A proline set within a helix was the most distinctive residue of this site on bacterioferritin, an iron-storage protein. Around it lay nonpolar side chains and glutamates, with loops nearby. The binder was a nanobody, and both chains are numbered sequentially, without an antibody numbering scheme. All structures and binding outcomes here were computed, and none was measured.

Target: MATSRNIDVLNQLLMLQRYSLPTYVEGVSPWSRAGDERAAATLAQMVAAQKAMAARIAELIIERDGRIAKGGFPMEFTDLNMLSLEYLVRESIELQRPVIAEIEGCIERLRGDAEARHLAEELLGQEKGHLENLEETTKVLV

Starting nanobody: EVQLVESGGGVVQPGGSLRLSCVASRIEFEGFFMAWYRQTPGNQRDWLATINFDGVEKYADSVKGRFTVSRDNAKNTVYLQMNSLRPEDTALYYCRDFKFLYWGQGTLVTVSS

Computed backbone of the complex, before any changes:
Amino acid sequence: MATSRNIDVLNQLLMLQRYSLPTYVEGVSPWSRAGDERAAATLAQMVAAQKAMAARIAELIIERDGRIAKGGFPMEFTDLNMLSLEYLVRESIELQRPVIAEIEGCIERLRGDAEARHLAEELLGQEKGHLENLEETTKVLV
Amino acid sequence: EVQLVESGGGVVQPGGSLRLSCVASRIEFEGFFMAWYRQTPGNQRDWLATINFDGVEKYADSVKGRFTVSRDNAKNTVYLQMNSLRPEDTALYYCRDFKFLYWGQGTLVTVSS
């Protein structure tokens, strides 16, 4: 069985996927706006990938007889409902860099569980890809 | 509600040191990490360092070896020790929590001779 520390680490990774800014915005104000197609597509792809990864992390926690931690979207996201998709892409970039660093720290902490560590390494690659896609989107917006 | 208050900024000569503090109002901070950023006028905020509640530290390449992030959970405070300061470190420094995504108001660091 995974240690209690490994379950805590997996729950941290789960929260990063379930309660991301793109997922919040998608749930409150679905993207189907004309004129914002590239930004909307980038955020939608990120949401889909993050939802799929969240499901895999949650399944692993359950397989380890762990409990899914309670979480929620940050309260400050409610102030973002009225912002342009361009602004949301830029805000997502600012959030993504420290999130990637946190995931790297989590990988270091997942000792003794090769499957969990491998999943976290896959997540790291996915989130780096999201950052690249967000940055490409801003090149068009400027 | 969570409030973040940065302090410790000031004017310092190149090669000098400063310690910034970020005090959070919430005590039951569960499992999330805190970050330091800096910003110059007209630019996006640049990420500098993170520290999670277990004390794991990560740094941007631009500050590795010169800056150290730390935390005191009893005081709900995160610190940024900045050594070997350079003129290009002049900026408004912010902390940010990653559970509620609040920003502080920032504390100004000026490095000049």

The proline, P98, was initially surrounded by the binder's F33, Y37, W47, T50 and F98. Each mutant was built from and compared with the reference, the best design up to that point.

## Mutant 1: F33Y

Against the reference, F33Y was predicted to make a poorer binder. In CDR1, F33 had rested on the target's P98, V99 and E102, whereas the mutant could not be placed reliably. The added hydroxyl may have lacked room or a partner.

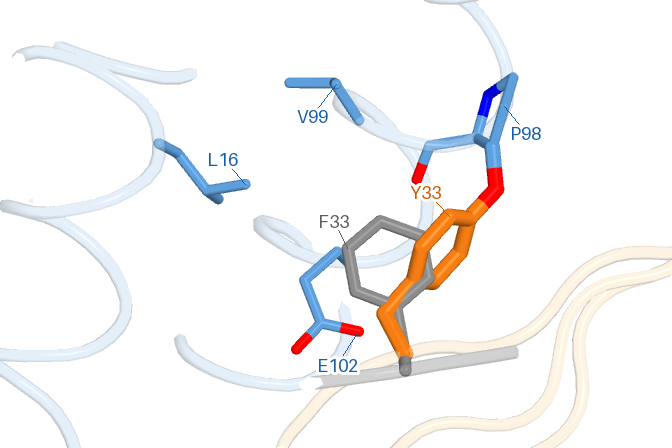
F33Y near target L16, P98, V99 and E102, with the old side chain gray, the new orange and the target blue. Throughout, dashed lines are the polar contacts of just the one model drawn; a bond that most other predictions lack is treated as absent in the text.

## Mutant 2: R96H, L101F

With R96H and L101F, computed affinity declined. In CDR3, R96 had formed a salt bridge to the target's E91, and L101 had lain against its P74, F77 and L95. No dependable pose emerged, and neither substitution could be blamed individually.

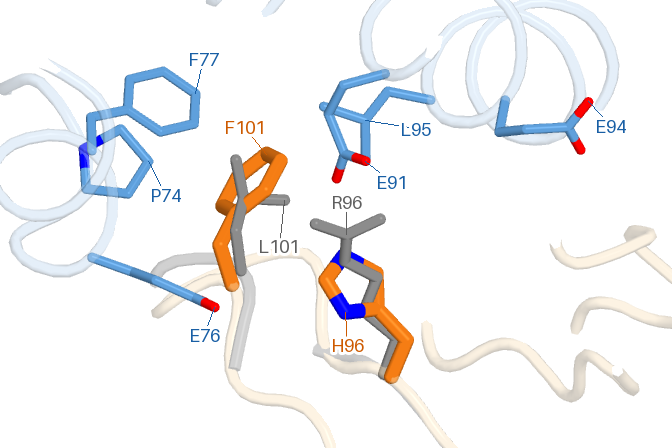
R96H and L101F near target P74, F77, E91 and L95.

## Mutant 3: K58N, R96H

Comparing K58N plus R96H with the reference, the prediction favored the mutant, and both were kept. In CDR2, K58's salt bridge to the target's E108 gave way to a hydrogen bond from N58 to its E102. H96 hydrogen-bonded to target E91, replacing another salt bridge. The binder shifted, and its N52 also reached target E102. Short polar groups seemingly suited this position on the helix.

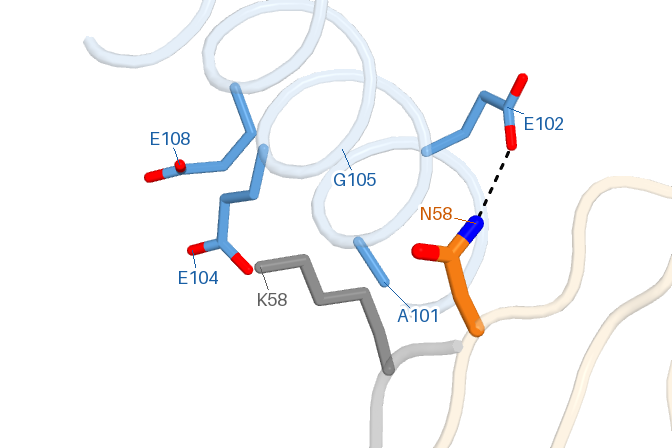
K58N near target A101, E102 and E108.

## Mutant 4: F32W, F100Y, L101F

When F32W, F100Y and L101F were applied, binding was expected to strengthen, and all were carried forward. The pose moved again. Binder position 100 went from grazing the target's F77 to lying on its G71 and G72. F101 exchanged leucine's backbone hydrogen bond to target Y87 for packing against S20, L21, F73 and L95. Binder position 32 lacked steady contact before and after. Nonpolar burial plausibly helped, although L101F had fared poorly in mutant 2, in a different background.

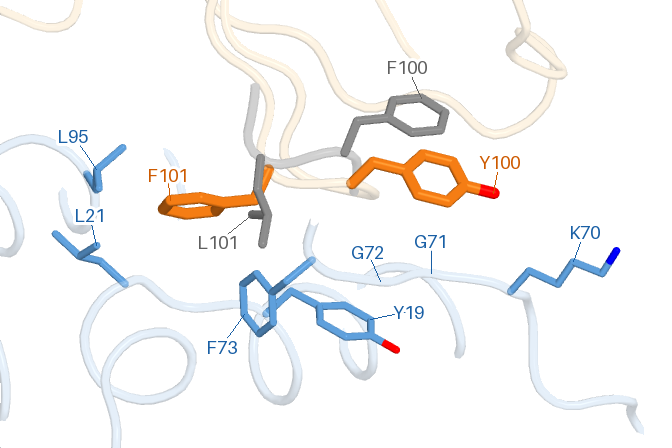
L101F and F100Y near target L21, G71, G72, F73 and L95.

## Mutant 5: K99G

K99G was predicted to leave a much poorer binder, with no trustworthy pose. The backbone of K99 had hydrogen-bonded to that of the target's G72. Glycine can make the same bond, so the cost may have come from a more flexible CDR3.

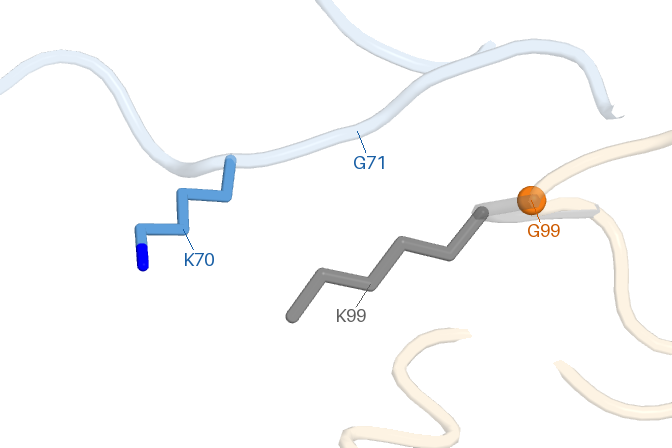
K99G near target K70 and G71.

## Mutant 6: F33Y, Y100S

With F33Y and Y100S, modelled affinity fell sharply and the binder's placement became uncertain. F33 had touched the target's Q12, L16 and E102, and Y100 its G71 and G72. F33Y had already been unfavorable alone, and serine offered little surface to replace a ring.

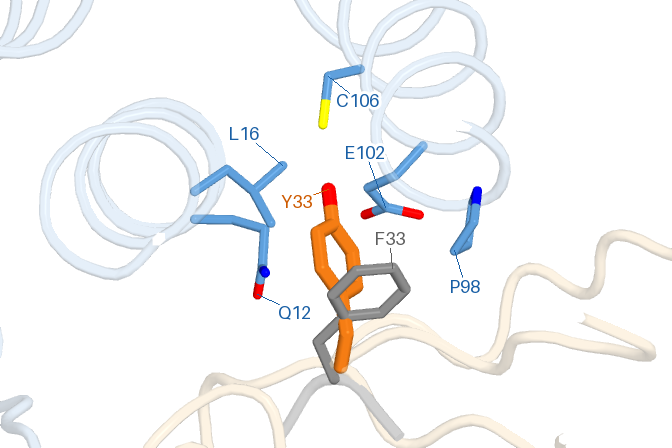
F33Y near target Q12, L16, P98 and E102.

## Mutant 7: N52Q, Y102D

For N52Q with Y102D, the prediction was far worse than for the reference, and no reliable complex formed. N52 had hydrogen-bonded to the target's E102, and Y102 had leaned on its P74. A longer amide might have misaligned the bond, or aspartate might have suited the proline poorly.

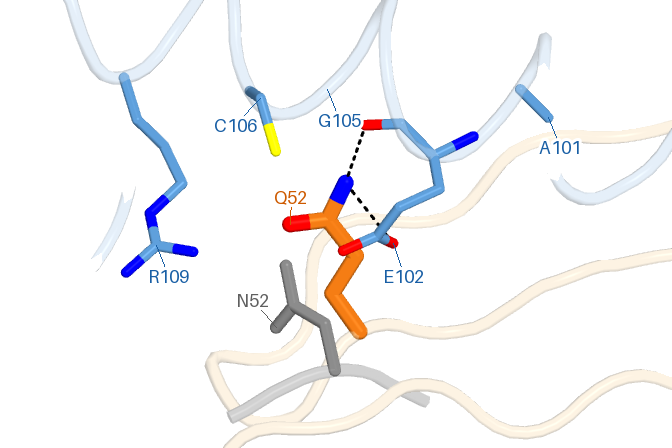
N52Q near target E102, G105 and R109.

## Mutant 8: F98L, Y100G

Once F98L and Y100G were introduced, binding was expected to weaken greatly, and the pose was unresolved. F98 had nestled among the target's L16, L95, P98 and V99, while Y100 covered its G71 and G72. Losing both rings probably removed too much packing from CDR3.

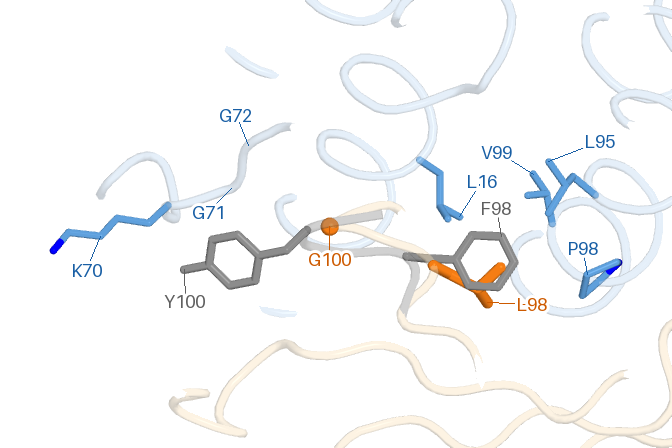
F98L and Y100G near target L16, G71, G72, L95, P98 and V99.

## Mutant 9: F33H, Y100Q

F33H and Y100Q together were predicted to make a far poorer binder, without a credible pose. Smaller polar groups replaced the rings that had met the target's Q12, L16 and E102 and its glycine loop. Either may have been a poor match for those surfaces.

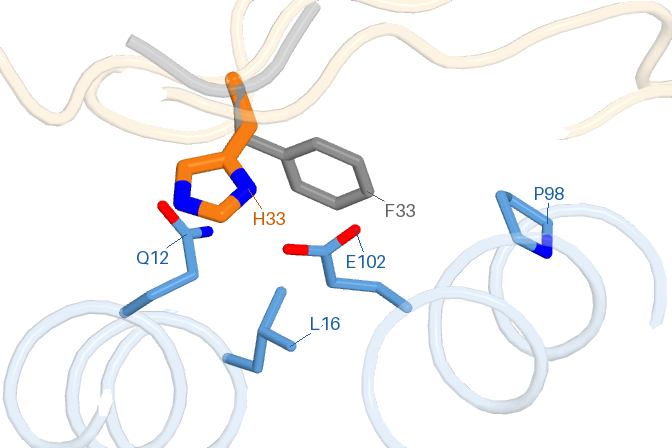
F33H near target Q12, L16 and E102.

## Mutant 10: D54V

In silico, D54V raised affinity greatly, and the mutant became the reference. In CDR2, D54 had formed a salt bridge with the target's R109, which valine only brushed. Elsewhere, the binder's W32 gained packing on target M15, and its R45 paired with target E94. The local contacts did not explain the gain, though shedding a negative charge may have helped near so many acidic residues.

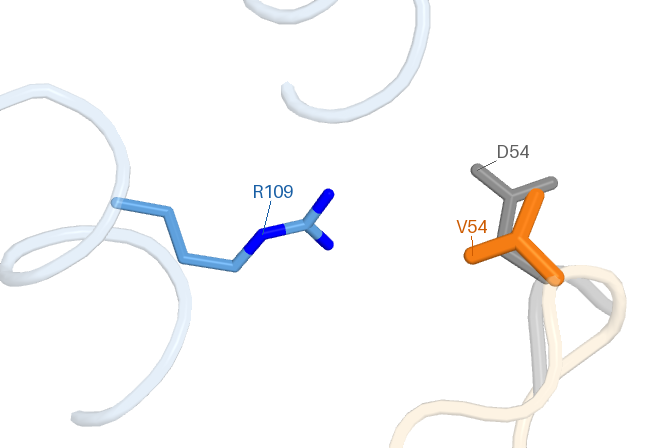
D54V beside target R109.

## Mutant 11: E28D, K99G

Set against the reference, E28D with K99G came out far worse in the calculation, and could not be positioned with confidence. E28 had made no lasting contact, and K99 had only skimmed the target's F73 and P74. As K99G had been costly alone, a loosened CDR3 was the likelier cause.

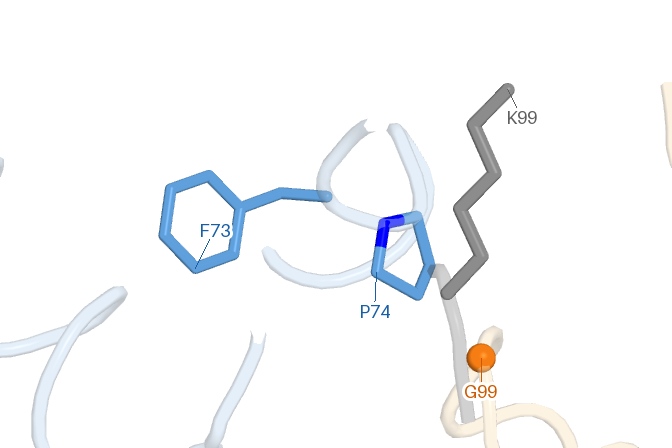
K99G near target F73 and P74.

## Mutant 12: R26Y, F53Y

With R26Y and F53Y, binding was expected to stay about the same, so the reference stood. Y26 gave up arginine's salt bridge to the target's E76. Binder position 53 traded packing on target Q12 for a hydrogen bond to the backbone of D8. The changes may have offset each other.

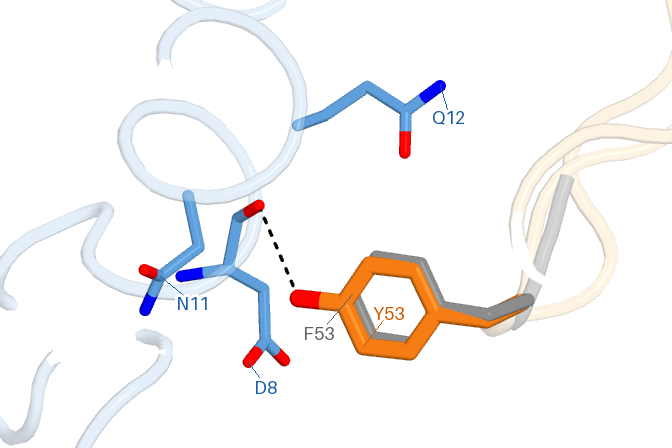
F53Y near target D8, N11 and Q12.

## Mutant 13: F29S, E30I

F29S and E30I were predicted to make a better binder, and both were retained. Neither CDR1 position touched the target consistently before or after, and the binder's N58 lost its hydrogen bond to target E102. Contacts therefore offered no explanation, leaving loop shape or reduced negative charge as possibilities.

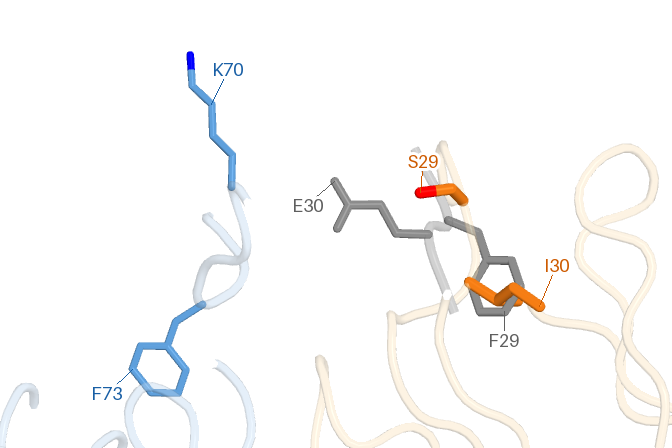
F29S and E30I with target K70 and F73.

## Mutant 14: T50G, V56I

With T50G and V56I, computed affinity dropped steeply, and no convincing pose remained. T50 had lightly touched the target's P98 and E102, and V56 its R109. Such faint contacts hardly accounted for the loss, but glycine may have destabilized the strand at the base of CDR2.

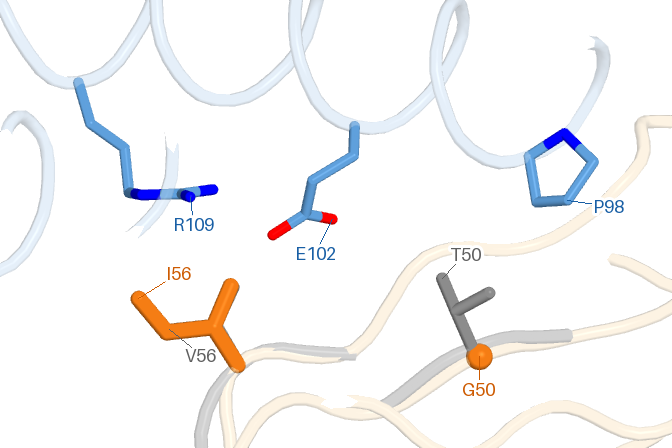
T50G and V56I near target P98, E102 and R109.

## Mutant 15: F53I, F98L

The prediction for F53I with F98L fell far below the reference. F53 had spanned the target's D8, Q12 and M15, whereas I53 made no steady contact. Binder position 98 moved from target L95 to P98. Aliphatic side chains apparently could not cover what the rings had, though their separate costs were unknown.

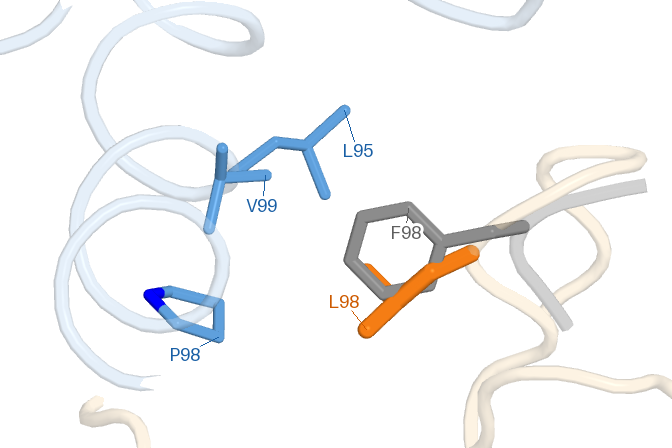
F98L near target L95, P98 and V99.

## Mutant 16: N52S, F53M, Y100S

When N52S, F53M and Y100S were applied, binding was expected to weaken. S52 preserved the hydrogen bond to the target's E102 but no longer packed on its Q12. M53 lost phenylalanine's hold on target D8, Q12 and M15, and S100 only grazed P74, where tyrosine had packed. Reduced packing was the probable cause.

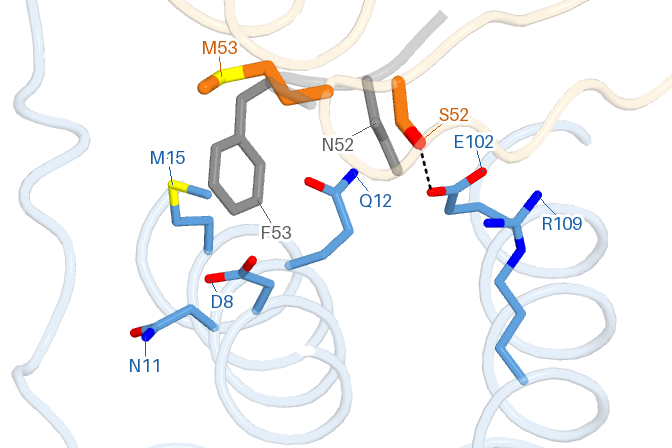
N52S and F53M near target D8, Q12, M15 and E102.

## What the predictions favored

The best design was mutant 13, which carried F29S, E30I, F32W, D54V, K58N, R96H, F100Y and L101F. It was predicted to bind far better than the starting nanobody, with a confidently modelled interface.

Final nanobody: EVQLVESGGGVVQPGGSLRLSCVASRIESIGWFMAWYRQTPGNQRDWLATINFVGVENYADSVKGRFTVSRDNAKNTVYLQMNSLRPEDTALYYCHDFKYFYWGQGTLVTVSS

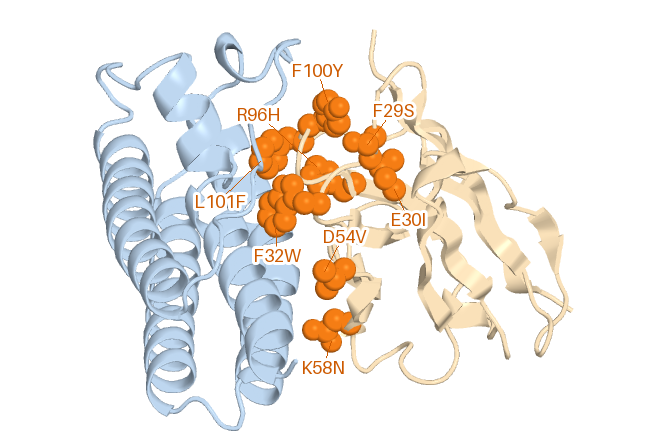
The final complex, with the target pale blue, the binder pale orange and the substituted side chains as orange spheres.

The predictions favored aromatic cover across the site. The binder's W32, F33 and F53 lay along the target helix bearing D8, Q12, M15 and L16. In CDR3, F98 met target L95, Y100 met P74, and F101 sat among L21, Y24, F73, L80 and L95. Framework Y37 and W47 flanked the target's P98.

The target's glutamates took polar partners: binder N52 at E102, R45 at E91 and E94, and W103 at E91. Short polar N58 and H96 were favored as a pair, and valine was strongly preferred to aspartate at binder position 54, despite the lost salt bridge.

The clearest substitutions to avoid were K99G and F33Y, each unfavorable alone. Mutants that removed the ring at binder position 53, 98 or 100, or carried F33H, T50G or Y102D, were also predicted to bind less well, although other substitutions always accompanied these.